The target was the cupin domain-containing protein annotated as (S)-ureidoglycine aminohydrolase, represented by this sequence: MQSVTKLPPTEGVEPSTADLGGWVVTEGSPAMKTWVLHTSKDGTMVSGIWECTKGSYHATYTAYEYVVLIKGRIVITPDGGAPVTVKAGDAFVVEKDFKGTWKIEEDVRKHFDFVVG

The starting design was a 64-residue minibinder: SVEAAREEFRRIIREHGSEGDEEMERYAKAFRVASKHGAEQLMWTLLGAMKPAVRKRLRERAAQ

Modelled complex:
């Protein structure tokens, strides 16, 4: 059983452009691309790449997410809370049940882990 | 909705299966875990990944 897996590059890999649910455009015409690159053996963690163009969404989370931002800048504002700005080189987390606005100020590429359970 | 995502998953599995395809088996396992927890966002994310995997599987069968 392989215990270390190098994730493939996204070049030449067809992304999903499907609506992820819980993401509602609130400004501009942002478009997202999602690559799921790995799932853990027990199915509780999903790892991949997300890209998104400039614009804003209201996002509703149903799982915990860990993010390393490779490119871009985002202002994330929890409903009723203070904005948090993240940019290329930053890592951040989003708690399960987060609700708030993601303002994509520069085209984004992020590595993500979603975790359930 | 969570139920809409569950129905789409059942359709994909009924029509294409996941047997003998490690990638599809992994996606299906992760979907079932996400579904158990009601993690709709992740359920749709996984369904989005399954569609390209299904197309790849169909291309491979046609080439045999």
């Amino acid at each position: 059983m392989q215990s270390v897996t190098k994730l493939p590059p996204t070049e030449g890999v067809e992304p999903s452009t499907a609506d992820l649910g819980g993401w509602v455009v609130t400004e501009g015409s942002p478009a997202m691309k999602t690559w799921v690159l790995h799932t853990s053996k027990d199915g509780t963690m999903v790892s991949g790449i997300w890209e998104c163009t400039k614009g804003s969404y209201h996002a509703t989370y149903t799982a915990y997410e860990y993010v390393v931002l490779i490119k871009g800048r985002i202002v994330i504002t929890p409903d009723g809370g203070a904005p948090v700005t993240v940019k290329a080189g930053d890592a951040f987390v989003v708690e399960k049940d987060f609700k708030g606005t993601w303002k994509i100020e520069e085209d984004v590429r992020k590595h993500f882990d979603f975790v359930v359970g | 909705s969570v139920e809409a995502a569950r129905e789409e998953f059942r359709r994909i599995i009924r029509e294409h299966g996941s047997e003998g395809d490690e990638e599809m088996e992994r996606y299906a396992k992760a979907f079932r875990v996400a579904s158990k927890h009601g993690a709709e966002q992740l359920m749709w994310t996984l369904l989005g990944a399954m569609k390209p995997a299904v197309r790849k599987r169909l291309r491979e069968r046609a080439a045999q």

The site combined strand residues of the target, including V36, T39, V46 and F114, with loops carrying E14, K41 to T44, T62, V116 and G117. Helix 2 of the binder lay against target V36, T39 and the K41 to T44 loop, and reached V116 and G117 at its far end. A short binder loop turned beside target T62, and helix 3 ran back across target F114, V46 and V36 toward E14. All structures and outcomes described here were computed, and none was measured.

Introduced into the binder, Q41N gave a predicted affinity about equal to that of the starting design. Near the beginning of helix 3, the glutamine had rested against target F114 while its backbone hydrogen-bonded to target T62. The shorter asparagine kept that bond and left F114, instead hydrogen-bonding to the T62 side chain and to the target backbone at G21, T60 and T62. The polar gains may have offset the lost packing, and Q41 was retained.

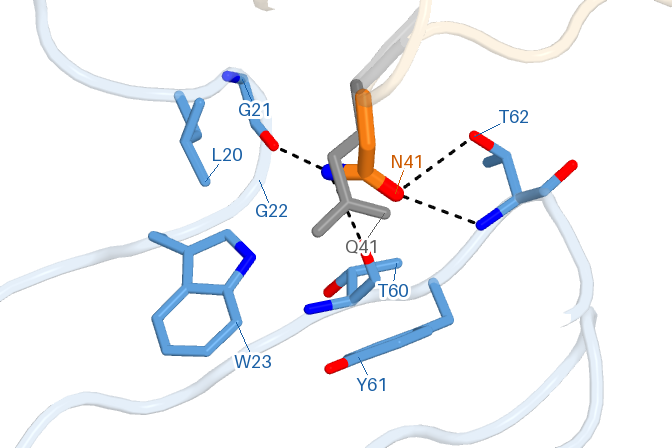
Q41N is shown near target G21, T60 and T62, with the old side chain in gray, the new one in orange and target residues in blue. Each close-up shows one of several predicted models, with close polar atoms joined by dashes; some don't hold up in repeat predictions, and the text doesn't count them.

E40L, applied to the starting design, yielded a roughly equivalent binder in the model. Both residues hydrogen-bonded to target T62 through their backbone, which probably explains why a charged side chain and a hydrophobic one served equally well. The mutation was not kept.

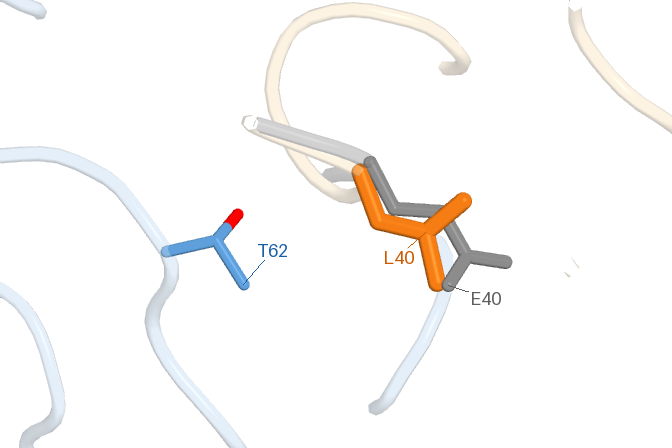
E40L is shown beside target T62.

In the Q41Y variant, the predicted interaction with the target was essentially preserved. Tyrosine maintained the contact with target F114 and reached target L20, both suitable partners for an aromatic ring, but the backbone hydrogen bond to T62 disappeared. Elsewhere, binder V33 gained contact with target V116, and binder R55 lost its salt bridge to target E14. These exchanges appeared to cancel, so the starting design remained the best design so far.

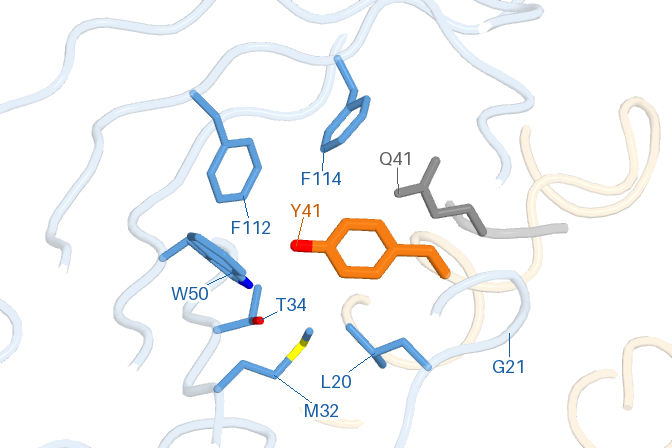
Q41Y is shown among target residues including L20 and F114.

A30L sharply weakened the predicted affinity. The helix 2 alanine had sat against target T39 and G43, whereas the leucine variant could not be placed reliably on the target. A methyl group facing a glycine allows two backbones to come very close, and leucine was probably too bulky for that gap. Alanine stayed.

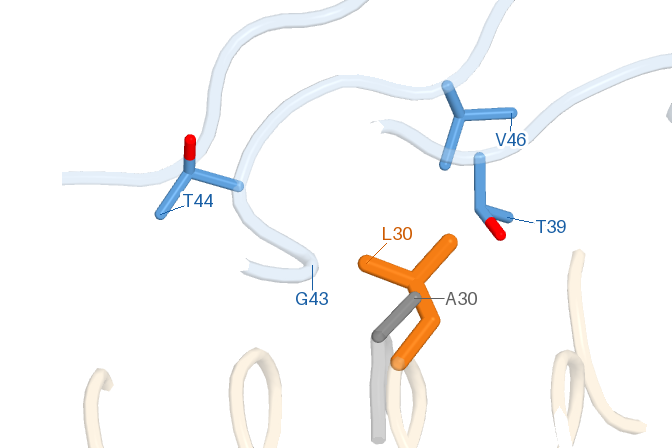
A30L is shown with target T39, G43, T44 and V46.

When the binder took on H37E, its expected engagement with the target was largely unchanged. At the end of helix 2, histidine had touched target V116 and G117, while glutamate touched only G117. Neither the ring nor its contact with V116 seemed essential, but the acid offered no advantage and was set aside.

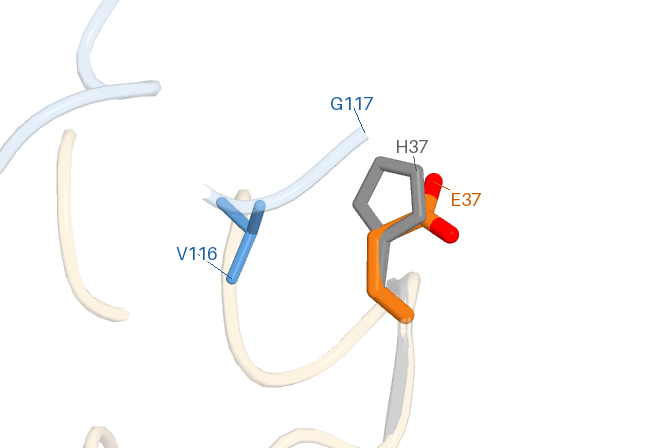
H37E is shown next to target V116 and G117.

By the model's reckoning, the L42R variant was a far weaker binder than the starting design. Leucine had extended from helix 3 onto target V46 and F114, and with arginine no dependable bound arrangement emerged. The likely difficulty was putting a long, charged side chain on a hydrophobic patch, where it would shed water without finding a polar partner. The mutation was dropped.

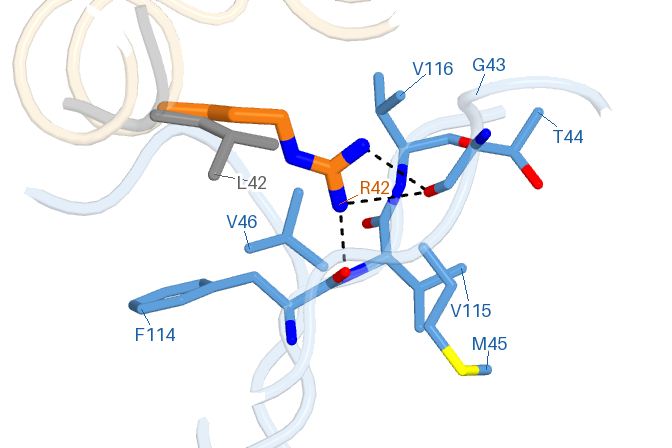
L42R is shown with the target surface around V46, F114 and V116.

Once introduced, V33A left the computed affinity about where it had been. Alanine on helix 2 still met target G43 and T44, as valine had, and binder K29 added packing against target K41. A single methyl group was apparently enough to cover this part of the loop. With no clear gain, V33 was retained.

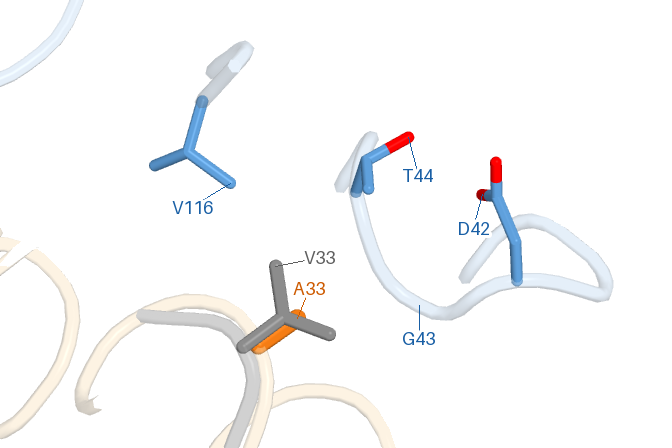
V33A is shown facing target D42, G43, T44 and V116.

G38E yielded a much looser binder in the prediction and was discarded. The glycine, in the loop between helices 2 and 3, had only grazed target T62, and the variant had no trustworthy placement, so direct contacts did not explain the loss. Glutamate may have disturbed the turn, or brought too much bulk or charge close to the target.

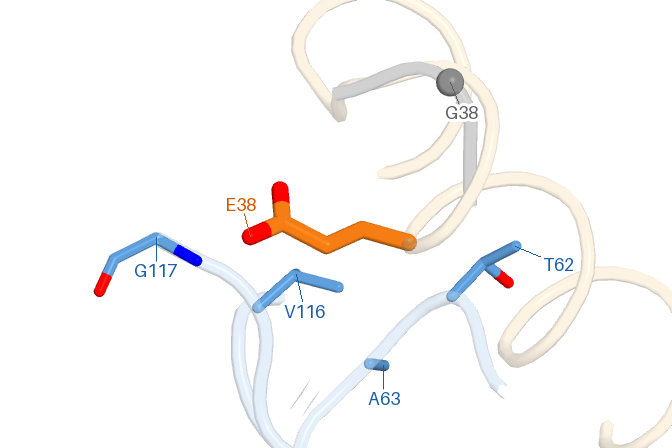
G38E is shown laid onto the earlier design's pose, near target T62, A63, V116 and G117.

In the A39D variant, the modelled interaction was weakened. Aspartate kept the loop alanine's packing against target T62 and added a hydrogen bond to it, while binder L42 gained contact with target V116. However, the backbone hydrogen bond from binder E40 to T62 was lost. The larger, charged residue may have shifted the turn, costing more than its new bond was worth, and it was not carried forward.

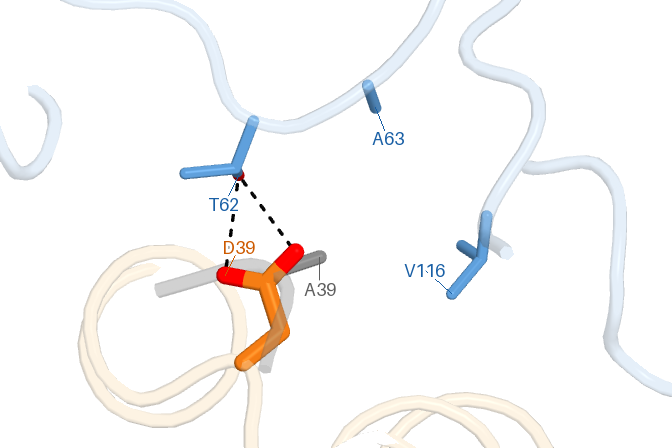
A39D is shown with target T62, A63 and V116.

H37K left the predicted affinity much as it was. Lysine held on to target V116 but gave up the histidine's contact with G117. Binder L42 also reached target V116, and binder R59 formed a salt bridge with target E14, without any net benefit. Position 37 had now accepted either charge, suggesting little electrostatic preference there, and histidine stayed.

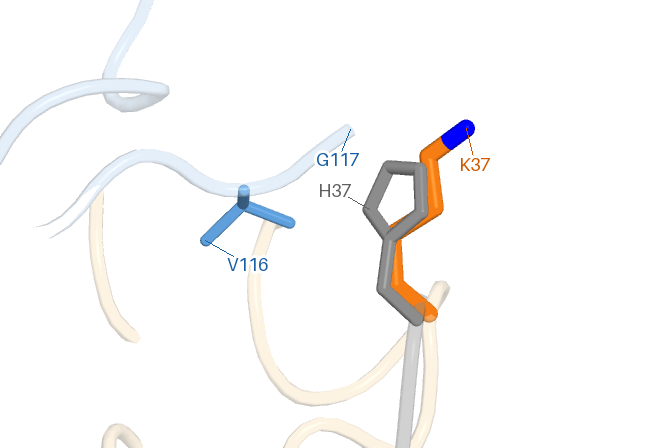
H37K is shown alongside target V116 and G117.

When the binder took on V33G, its predicted engagement was severely impaired. Valine had lain against target G43 and T44, but the glycine variant gave no convincing complex and was rejected. Since alanine had been tolerated, the position seemed to need at least a methyl group. Glycine removes that last piece of packing surface and also tends to destabilize a helix, and either effect could have contributed.

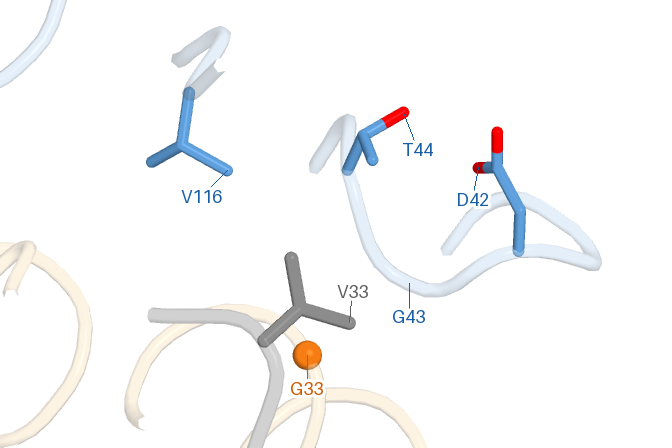
V33G is shown near target D42, G43, T44 and V116.

The model rated the L42V variant a far stronger binder than the starting design. Leucine had contacted target V46 and F114, whereas valine contacted F114 and V116, and binder A39 now reached V116 as well. The shorter, branched side chain may have let the loop and the start of helix 3 settle more snugly while, unlike arginine, keeping the patch hydrophobic. L42V was carried forward as the best design so far.

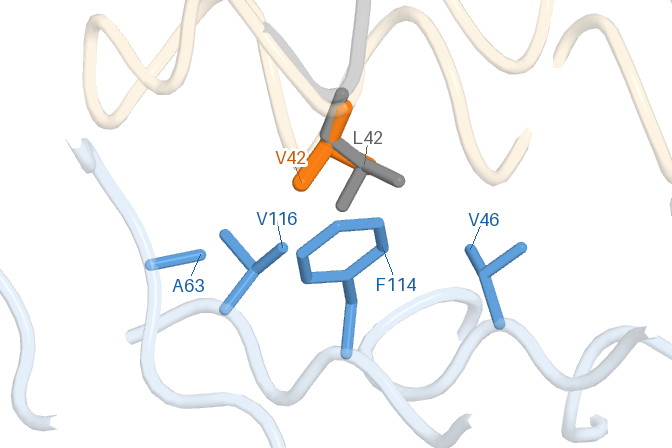
L42V is shown among target V46, A63, F114 and V116.

Introduced into that design, A39V greatly compromised the predicted affinity. Alanine had been touching target V116, while valine lay against target T62 instead. Helix 2 suffered too: binder R26 lost its hydrogen bond to the backbone of target T39, binder Y27 lost its packing on that threonine, and binder A30 parted from target G43. Together with A39D, this suggested that extra bulk in the turn, whether polar or hydrophobic, nudged the binder out of position. A39 was retained.

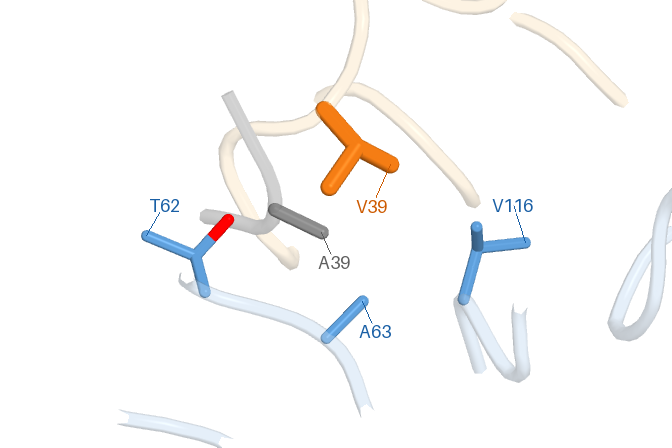
A39V is shown beside target T62, A63 and V116.

P52V, applied to the L42V design, yielded a tighter predicted binder. In that background, the helix 3 proline only brushed target E14 and P15, whereas valine packed against E14 and S16. Fuller contact with this loop may have helped, as may the removal of proline, which lacks the amide hydrogen used in helical hydrogen bonding. L42V/P52V became the best design so far.

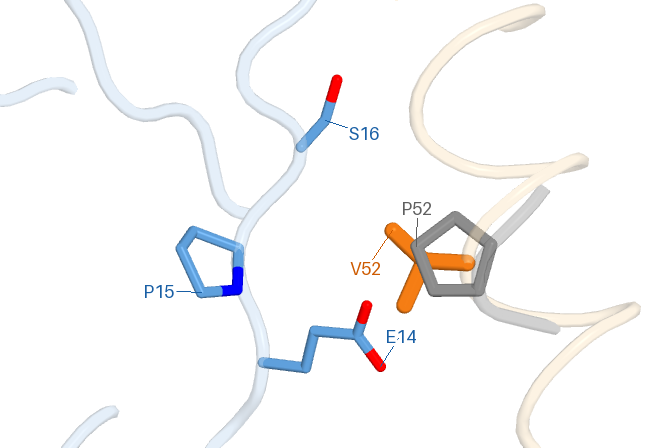
P52V is shown with target E14, P15 and S16.

In the H37Y variant, the computed interaction stayed close to that of L42V/P52V. Tyrosine covered target V116 and G117 just as histidine had, so the larger ring found no new partner. This fitted the tolerance already seen at position 37, and the mutation was not adopted.

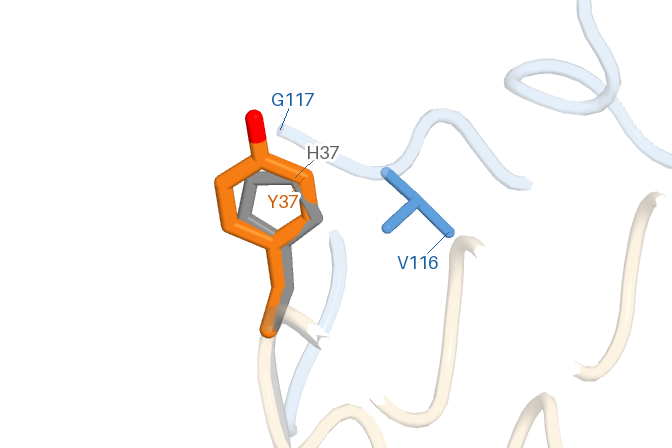
H37Y is shown against target V116 and G117.

V52L left the predicted affinity about level with the best design so far. Leucine added target P15 to the existing contacts with E14 and S16, but binder Y27 lost its hydrogen bond to the backbone of target V36. Either the two effects balanced or valine already supplied what this loop could use. V52 stayed.

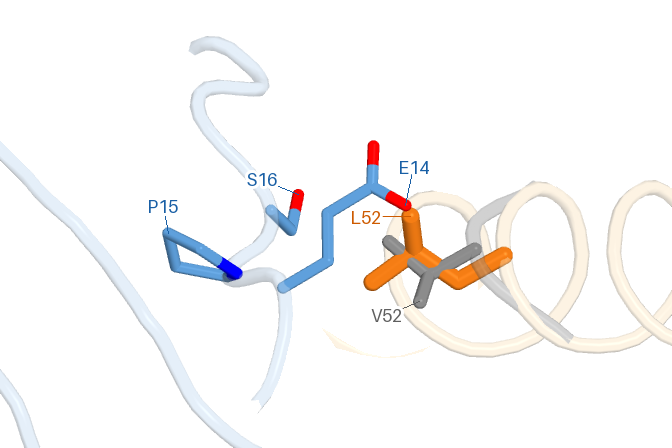
V52L is shown next to target E14, P15 and S16.

When the L42V/P52V binder took on G38S, its expected engagement was roughly preserved. Serine, like glycine, made only glancing contact with target T62. Glycine was therefore not indispensable in this turn, and the earlier trouble with glutamate more plausibly came from size or charge, although the two mutations were made in different backgrounds. G38 was kept.

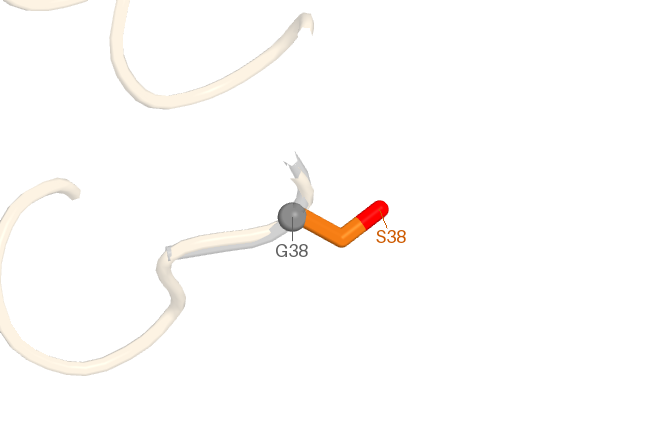
G38S is shown with no target residue close enough to be drawn.

By the model's estimate, the R59H variant was about as good a binder as the best design so far. The arginine, late in helix 3, had formed a salt bridge with target E14, while histidine made no lasting contact with the target. Binder R55 also paired with E14, which may have made the R59 bridge dispensable. The mutation was not taken up.

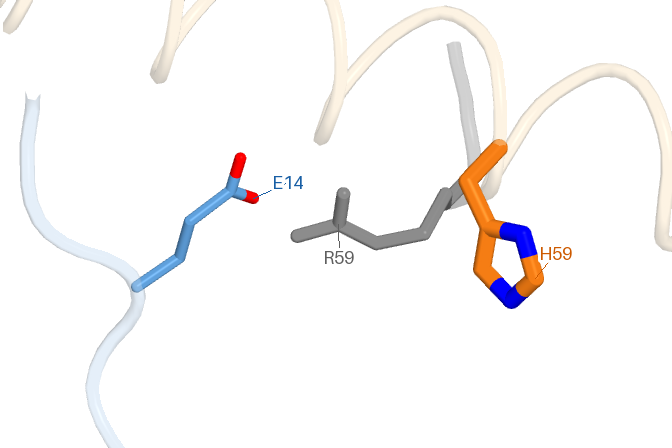
R59H is shown with target E14.

The best design overall was L42V/P52V, which had a confidently modelled interface and was predicted to bind far better than the starting design: SVEAAREEFRRIIREHGSEGDEEMERYAKAFRVASKHGAEQVMWTLLGAMKVAVRKRLRERAAQ

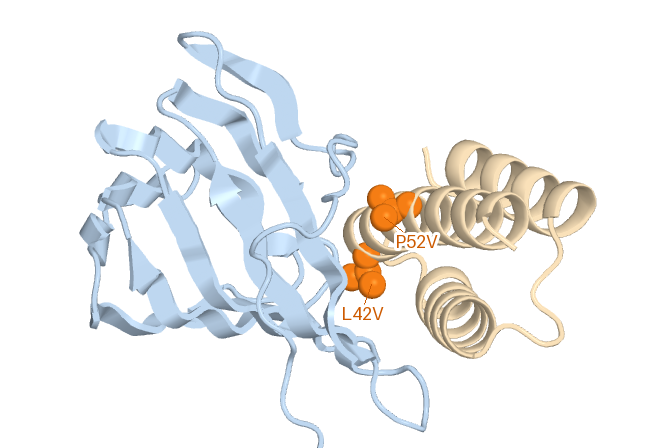
The whole final complex is shown with the target in pale blue, the binder in pale orange and the side chains changed by L42V/P52V as orange spheres.

For this target, the predictions favored a close fit made with compact side chains. On helix 3, that meant valine at position 42 against target F114 and V116, and valine or leucine in place of proline at position 52 against target E14 and S16. On helix 2 and the following turn, they favored alanine at 30 and 39, valine or alanine at 33, and glycine or serine at 38. Binder Y27, K29, W44, L46, A49 and R55 also made contacts in the final interface, but their preferences were not tested.

Binder positions 37, 40, 41 and 59 accepted the substitutions tried, and added hydrogen bonds or salt bridges were no guarantee of better predicted binding. The changes to avoid were extra bulk at 30 or 39, glycine at 33, glutamate at 38, and a long, charged side chain at 42, where the binder met the target's hydrophobic patch.